Target, the serine-protein kinase RsbW: MKDRFALEIEGKLENLSLIGDFIGDSMRSFGLDNHKIFEVQLAVDEACTNIIEYGYANEVGMIDIACQRKGDEIVVVIKDRGKPFDPTSVQPPDLNASLEERKAGGLGIYFMKTLMDEVKYEFKEGKNVLTMVVRVSLK

Starting antibody Fv: VH: EVQLVESGGGLVKPGGSLKLSCTASGFTFSRYYMSWVRQTPEKRLEWVAFIFRGGSNTYYPDTVKGRFTISRDNAENTLYLQMSSLKSEDTAIYYCARVLDRVLAYWGLGTTLTVSS VL: DIQMTQSPSSLSASLGGRVTITCKASQDIRGRLAWYQHKPGKGPRLLIHYASTLEPGIPSRFSGSGSGRDYSFSISNLEPEDVATYYCLQYYSFNSFGAGTKLELK

Co-folded model of the target and the binder:
């Protein structure tokens, strides 16, 4: 039984659909239902959009994605070599800000936290490392 | 100014097909998830489709799955809903909506589909 | 699917008064609840998201509260512009709406 999947891909907006497909296939292999698969796909899409728009801004760089099932947890790790960007340190949305100022990519961290059981960030060895965890019930 | 303008509604017989369009302006269309929602004659609101920014990840409720296809052309700032095998219960005002933080944050004015013999 | 039971289906109230609308979800939606105002000829307008967070430009006389399965929306100091139909939306698992509440002034 395969318990780990990995993808290395260029951080381009047009590649977000391929990333989504990779996550969908990986989560189905781990036995998640369609609603949970959708939530993981959406959290990863937000995270990768942040990397593309903030980490790699004016350049194309690689994104490494690894999915692993460890017992009752599924762990998704996303790595990039872009500018350091801690999505867990973003301030809460300003309620007085216009809707245009609430860009999806810049506000996505609160979104990820509503979808995933844990979201952790660290910068080590020249890489941004984002770790997201989903806890699944055993049958 | 953010604008979403739906078009392409009309009168169609049961079993027929129709394609709706939604033209977006005033924001960077390719950065947003998009959705279609309809309002029935009974004034109920029903979600009908959701699409990711890149256009290949799409989601539908069981009521329309297999009959409706959401798509987008990011170069033309346009969202589409291709509808086939139309039923009388598909009669509604169809809205496109810009999604922010999973919330349907901005809605168009709507376009009306009537499915009638 | 998550069912949203919205009450009441209609309301009639006086200017300057206060009304309360409720939505009950068929399961815990973790506060992922929005409120919309809908007037004929226009698209729905987002008023509140995450149960209680008021959108920019929405008057403070609109408010929301609730958690788990039970949510409330209130308008105080009713004005003529508040005549509309109001909907709750859950966005915890895709989207489902309450049946709506039509507000009229006496």
């Amino acid at each position: 039984m395969k318990d780990r999947f990995a993808l290395e891909i260029e951080g381009k907006l047009e590649n977000l659909s391929l990333i989504g497909d990779f996550i969908g296939d990986s989560m189905r292999s781990f036995g998640l239902d369609n609603h949970k698969i959708f939530e993981v796909q959406l959290a990863v899409d937000e995270a990768c959009t942040n990397i593309i728009e903030y980490g790699y801004a004016n350049e194309v760089g690689m994104i490494d994605i690894a999915c692993q099932r460890k017992g009752d947890e599924i762990v998704v790790v996303i790595k990039d070599r872009g500018k350091p960007f801690d999505p867990t340190s973003v301030q809460p949305p300003d309620l007085n800000a216009s809707l245009e100022e609430r860009k999806a990519g810049g506000l996505g961290i609160y979104f990820m936290k509503t979808l995933m059981d844990e979201v952790k960030y660290e910068f080590k060895e020249g890489k941004n490392v984002l770790t997201m965890v989903v806890r699944v019930s055993l049958k | 100014e953010v604008q979403l303008v739906e078009s392409g509604g009309g009168l169609v017989k049961p079993g027929g097909s129709l394609k709706l369009s939604c033209t977006a302006s005033g924001f960077t269309f390719s950065r947003y998830y998009m959705s279609w929602v309809r309002q029935t004659p009974e004034k109920r609101l029903e979600w009908v489709a959701f699409i990711f920014r890149g256009g290949s990840n799409t989601y539908y409720p069981d009521t329309v799955k297999g009959r409706f296809t959401i798509s987008r052309d990011n170069a033309e700032n346009t969202l589409y809903l291709q509808m086939s095998s139309l039923k009388s219960e598909d009669t509604a005002i169809y809205y496109c909506a810009r999604v922010l933080d999973r919330v349907l944050a901005y809605w168009g004015l709507g376009t009306t589909l009537t499915v009638s013999s | 699917d998550i069912q949203m039971t919205q009450s009441p289906s209609s309301l009639s109230a006086s200017l300057g008064g206060r009304v309360t609308i409720t939505c009950k979800a068929s399961q815990d939606i973790r506060g992922r609840l929005a409120w919309y105002q809908h007037k004929p000829g226009k698209g729905p307008r987002l008023l509140i998201h995450y149960a209680s967070t008021l959108e920019p430009g929405i008057p403070s006389r609109f408010s929301g509260s609730g958690s788990g399965r039970d949510y409330s929306f209130s308008i105080s100091n009713l004005e003529p512009e508040d005549v509309a139909t109001y909907y709750c939306l859950q966005y915890y698992s895709f989207n489902s709406f309450g049946a709506g509440t039509k507000l009229e002034l006496k």

The site is largely helical, with a hydrophobic patch (F38, L42, F111) beside acidic residues (E39, D45, E46, E53). Antibody residues carry H: or L: for the heavy or light chain, numbered sequentially along each; target residues have no prefix. All structures and binding effects here are computed, not measured. The template is the best design so far, initially the starting Fv.

## Mutant 1

Problem: What do L:Y92M and L:F94M do in CDR-L3?

Solution: Predicted affinity falls. L:M94 still packs against F38 and adds N34, but L:M92 loses a faint contact with H35, and the H:R102 salt bridge to E39 disappears. That indirect loss may matter.

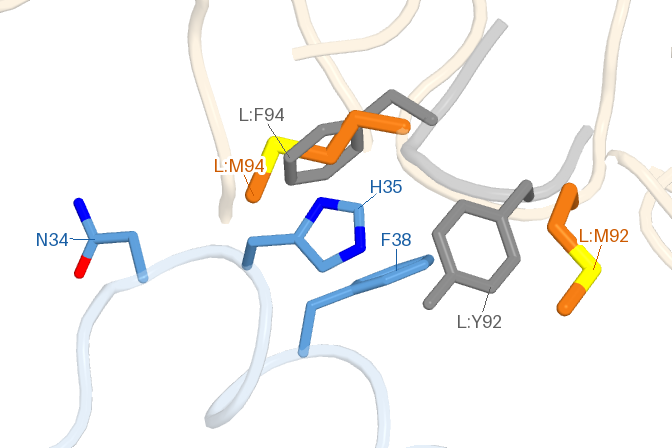
L:F94M and L:Y92M near N34, H35 and F38, with old side chains gray, new ones orange and target residues blue. These views use one predicted model apiece and draw its polar contacts as dashes; the text counts only contacts that most of the models share.

## Mutant 2

Problem: How does the combination H:Y32N, H:Y33G, H:F52G and L:S93T fare?

Solution: It is predicted to be severely damaging, and no reliable complex emerges. In the template, H:Y33 and H:F52 cover L42 and D45, with H:Y33 hydrogen-bonding to D45 and E46. Glycines probably hollow out this core.

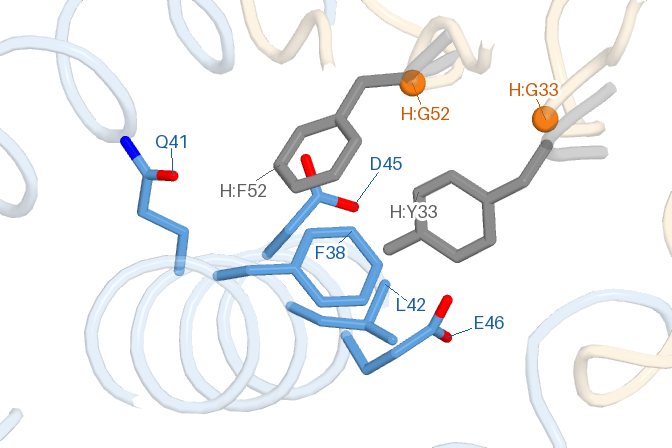
H:F52G and H:Y33G with F38, Q41, L42, D45 and E46.

## Mutant 3

Problem: What follows from H:A105L in CDR-H3 and L:L54K in CDR-L2?

Solution: Both are predicted to be tolerated, and the template stays. Leucine rests against E100 where alanine only grazed L99, without evident benefit. L:54 makes no lasting contact either way.

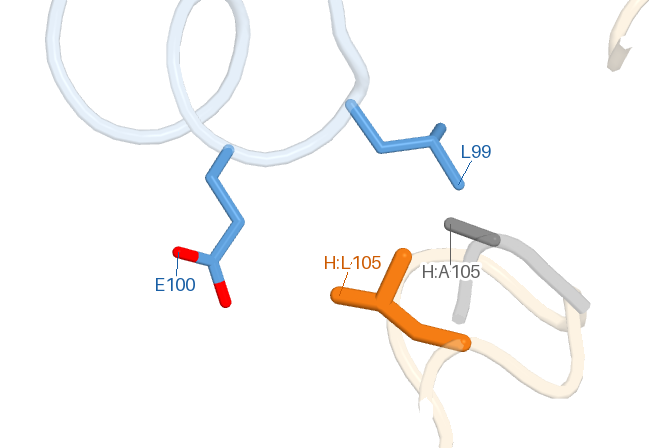
H:A105L beside L99 and E100.

## Mutant 4

Problem: What happens with H:R53G in CDR-H2 and H:Y106I in CDR-H3?

Solution: Predicted affinity falls. Glycine gives up arginine's salt bridges to D45 and E46 and its hydrogen bond to T49. This is the likely cause, since H:106 stays clear of the target.

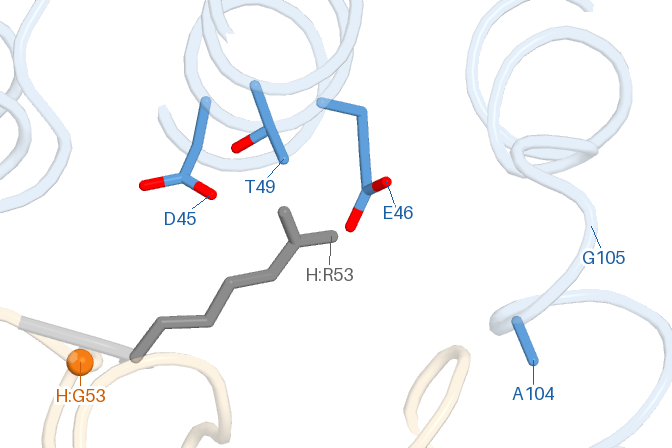
H:R53G with D45, E46 and T49.

## Mutant 5

Problem: How do H:G54A in CDR-H2 and H:R102K in CDR-H3 fare?

Solution: Predicted affinity rises, and this becomes the template. Lysine keeps the E39 salt bridge and the packing against L42 and F111, though not L115. Alanine brushes L13 and L16, while H:F50 gains L42 and H:D101 gains F111. Extra packing may explain the gain, but neither mutation is tested alone.

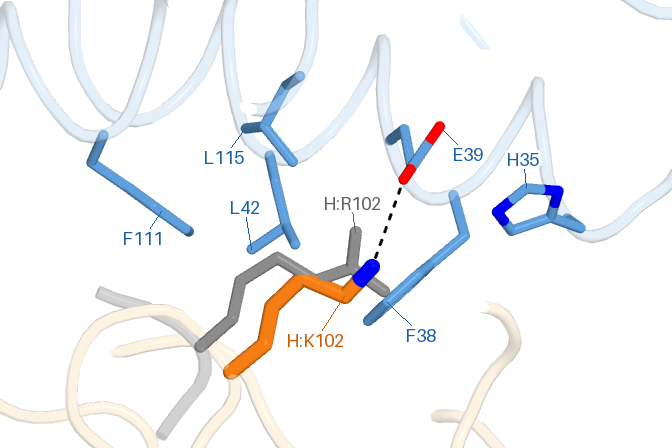
H:R102K among E39, L42, F111 and L115.

## Mutant 6

Problem: What comes of H:F27V, H:R53D, L:R32K and L:T53N?

Solution: The set is predicted to be damaging. H:D53 puts negative charge beside D45 and E46, probably turning attraction into repulsion. L:K32 also loses a hydrogen bond to the T114 backbone, though L:N53 gains one to that of L95.

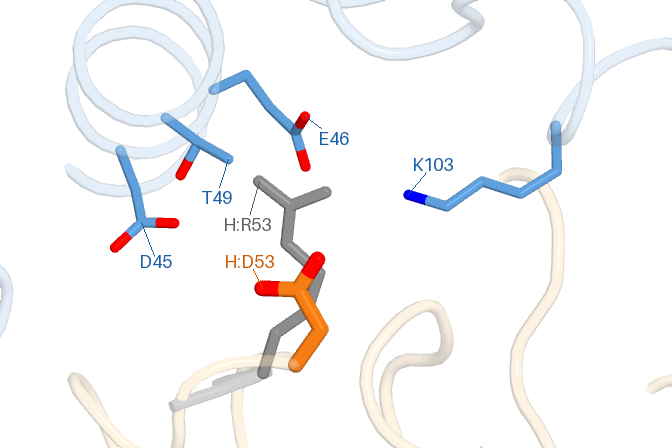
H:R53D facing D45, E46 and T49.

## Mutant 7

Problem: What about H:R53Y with L:S93T?

Solution: Predicted affinity holds steady, and the template stays. Tyrosine forgoes the salt bridges but hydrogen-bonds to E46 and packs against E46 and T49; L:T93 adds a hydrogen bond to H35. A long, neutral donor apparently can stand in for arginine.

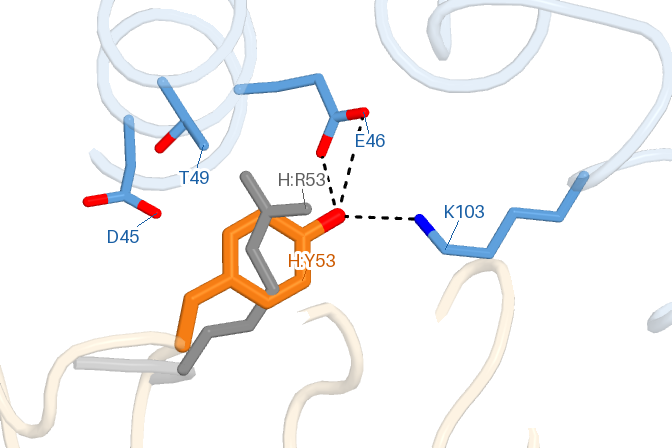
H:R53Y next to D45, E46 and T49.

## Mutant 8

Problem: What do H:L100W in CDR-H3 and L:E55M in CDR-L2 do?

Solution: The pair is predicted to be tolerated but is not kept. Tryptophan retains L99 and leaves K103, so extra bulk seems to buy little. L:M55 loses only glancing contacts with S98 and L99.

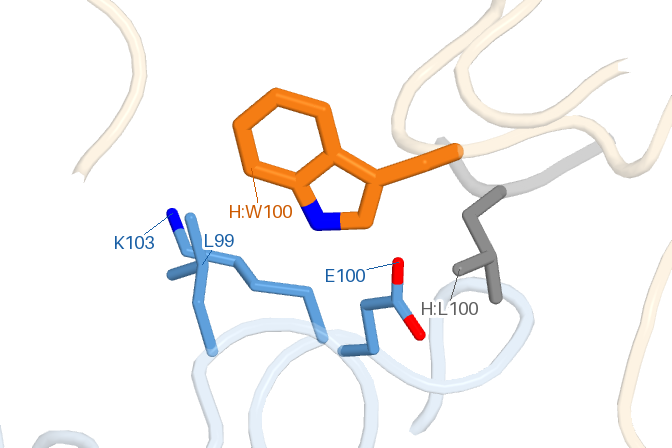
H:L100W near L99, E100 and K103.

## Mutant 9

Problem: How does the set H:F52D, H:A54Y, H:L100Y and H:K102Y fare?

Solution: Predicted affinity falls sharply, and the antibody cannot be placed with confidence. Plausibly, aspartate suits neither the hydrophobic patch nor nearby D45, and H:Y102 cannot replace the salt bridge to E39.

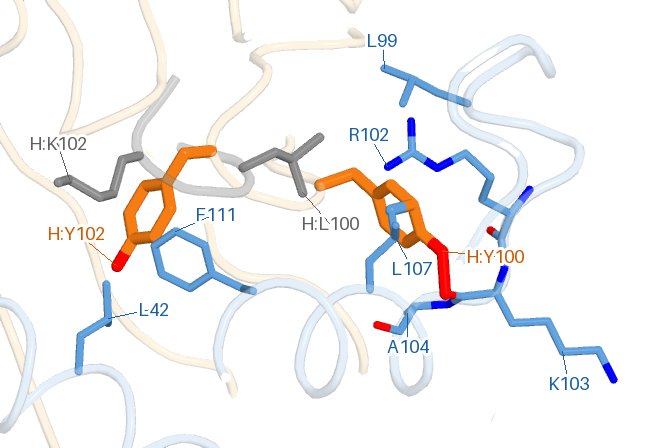
H:L100Y and H:K102Y with L42, L99, K103 and F111.

## Mutant 10

Problem: What do H:F52L and H:S56D do in CDR-H2?

Solution: They are predicted to be damaging. Phenylalanine spans F38, Q41, L42 and D45, whereas leucine reaches only L42, suggesting that hydrophobicity alone is insufficient. H:D56 gains a hydrogen bond to S17 but leaves L16.

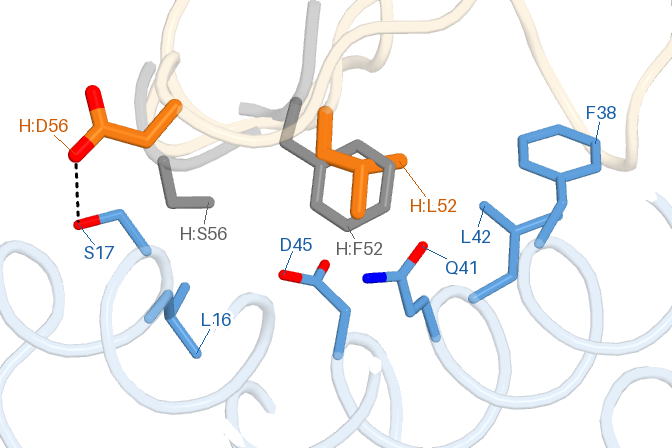
H:F52L and H:S56D with S17, F38, Q41, L42 and D45.

## Mutant 11

Problem: What follows from L:R32K in CDR-L1 and L:F94L in CDR-L3?

Solution: Predicted affinity is essentially unchanged, as is the template. This time lysine preserves the hydrogen bond to the T114 backbone, and leucine takes over the packing against F38.

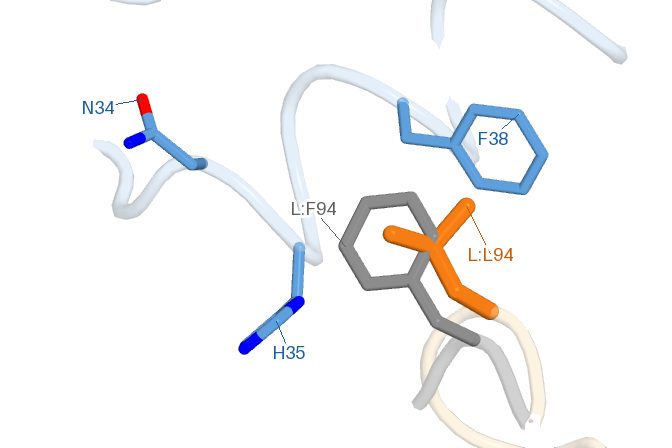
L:F94L beside N34, H35 and F38.

## Mutant 12

Problem: What comes of H:N57T, H:L100V, H:D101E and L:S93N?

Solution: The combination is predicted to be advantageous and becomes the template. H:E101, longer than aspartate, forms a salt bridge with the target's R102 while staying against F111, a plausible contributor. H:V100 keeps L99 and K103, L:N93 keeps H35, and H:T57 remains marginal.

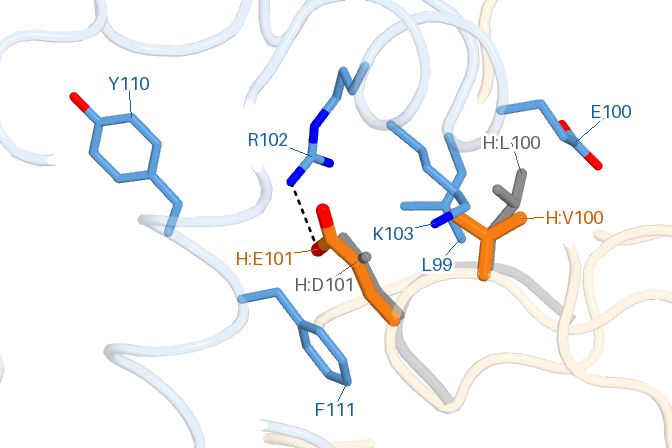
H:D101E and H:L100V with L99, R102, K103 and F111.

## Mutant 13

Problem: What happens with H:Y32Q, H:E101W, L:Y92N and L:F94Q?

Solution: Predicted affinity falls. Tryptophan packs against R102, K103 and F111 but forfeits the salt bridge. Polar L:Q94 leaves N34 and F38, L:N92 loses hold of H35, and H:Q32 loosens from K103. Any of these could contribute.

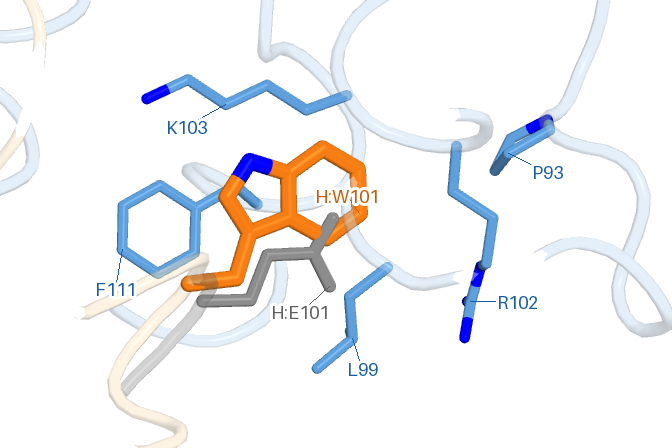
H:E101W among R102, K103 and F111.

## Mutant 14

Problem: How does H:S56G fare with L:Y92N?

Solution: Predicted affinity rises, giving a new template. Glycine trades packing against S17 for a backbone hydrogen bond to it, perhaps helped by its flexibility. L:N92 here keeps its backbone hydrogen bond to H35, and H:Y59 gains N34. Since L:Y92N also appears in mutant 13, its companions seem to matter.

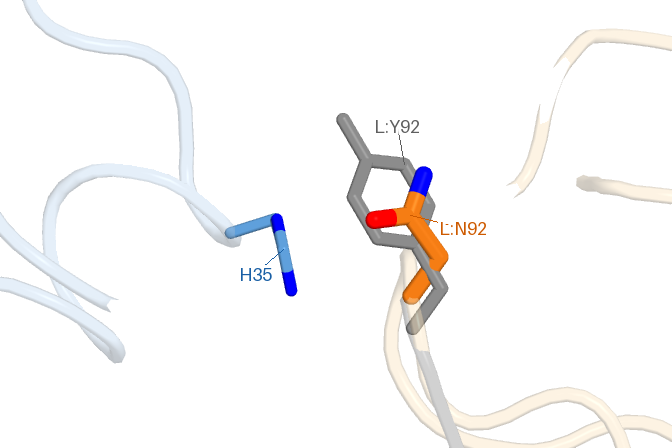
L:Y92N beside H35.

## Mutant 15

Problem: What do H:R31I, H:F52N, H:G55Y and L:N92H do?

Solution: Together they are predicted to be severely damaging. H:N52 hydrogen-bonds to D45 but abandons F38, Q41 and L42, probably a poor exchange. H:I31 cannot pair with E53, and H:R53 switches from D45 to E53. H:Y55 finds no partner, while L:H92 keeps the backbone bond to H35.

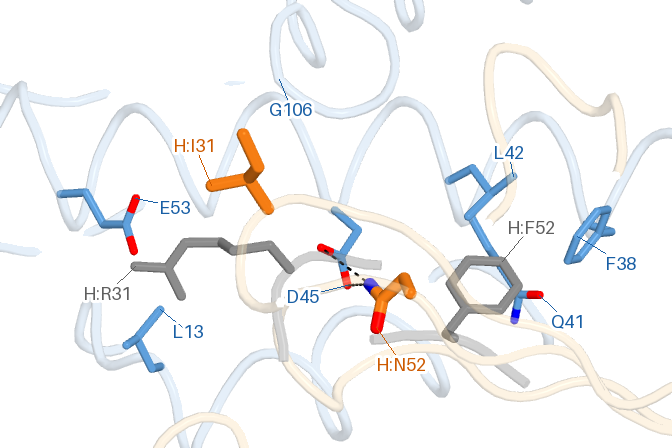
H:F52N and H:R31I with F38, Q41, L42, D45 and E53.

## Mutant 16

Problem: What about H:R31K in CDR-H1 and L:R30S in CDR-L1?

Solution: Predicted affinity barely moves, and the template stays. Lysine only grazes E53, suggesting that arginine's salt bridge there is dispensable. L:S30 loses just a faint contact with T114.

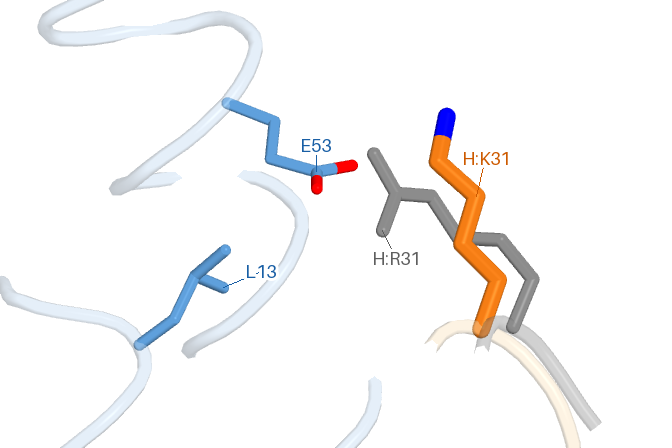
H:R31K near L13 and E53.

## The resulting design

Mutant 14 is the best overall, with a confidently modelled interface and predicted affinity far above the start. It carries H:G54A, H:S56G, H:N57T, H:L100V, H:D101E, H:R102K, L:Y92N and L:S93N.

Final sequence: VH: EVQLVESGGGLVKPGGSLKLSCTASGFTFSRYYMSWVRQTPEKRLEWVAFIFRAGGTTYYPDTVKGRFTISRDNAENTLYLQMSSLKSEDTAIYYCARVVEKVLAYWGLGTTLTVSS VL: DIQMTQSPSSLSASLGGRVTITCKASQDIRGRLAWYQHKPGKGPRLLIHYASTLEPGIPSRFSGSGSGRDYSFSISNLEPEDVATYYCLQYNNFNSFGAGTKLELK

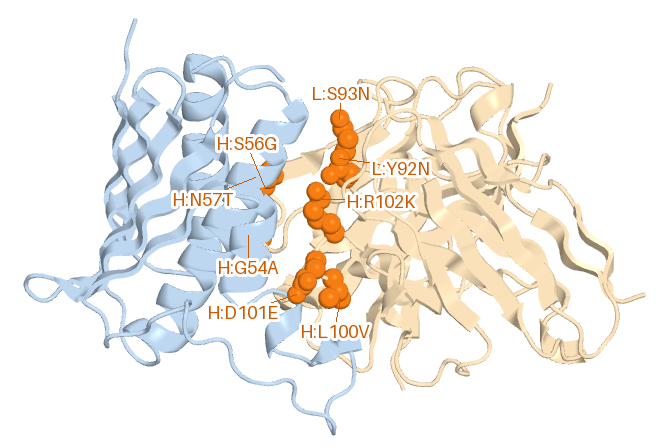
The final complex, with the target pale blue, the antibody pale orange and side chains that differ from the start as orange spheres.

## What the target wants

The predictions favor an aromatic core over F38, Q41, L42 and D45, built from H:Y33, H:F50, H:F52 and H:Y59. Every mutant replacing H:F52 fares worse, though each carries other mutations. L:94 suits phenylalanine or leucine against F38.

Around this core, they favor arginine or tyrosine at H:53 facing D45 and E46, lysine or arginine at H:102 for E39, and glutamate at H:101 against F111, although its salt bridge to R102 does not persist in the final model. Small residues at H:54 and H:56 fit beside L16 and S17, while H:100 accepts various hydrophobic sizes.

They disfavor stripping the core's rings, leaving H:53 without a side chain, and placing acidic residues at H:52 or H:53, close to the target's own acids.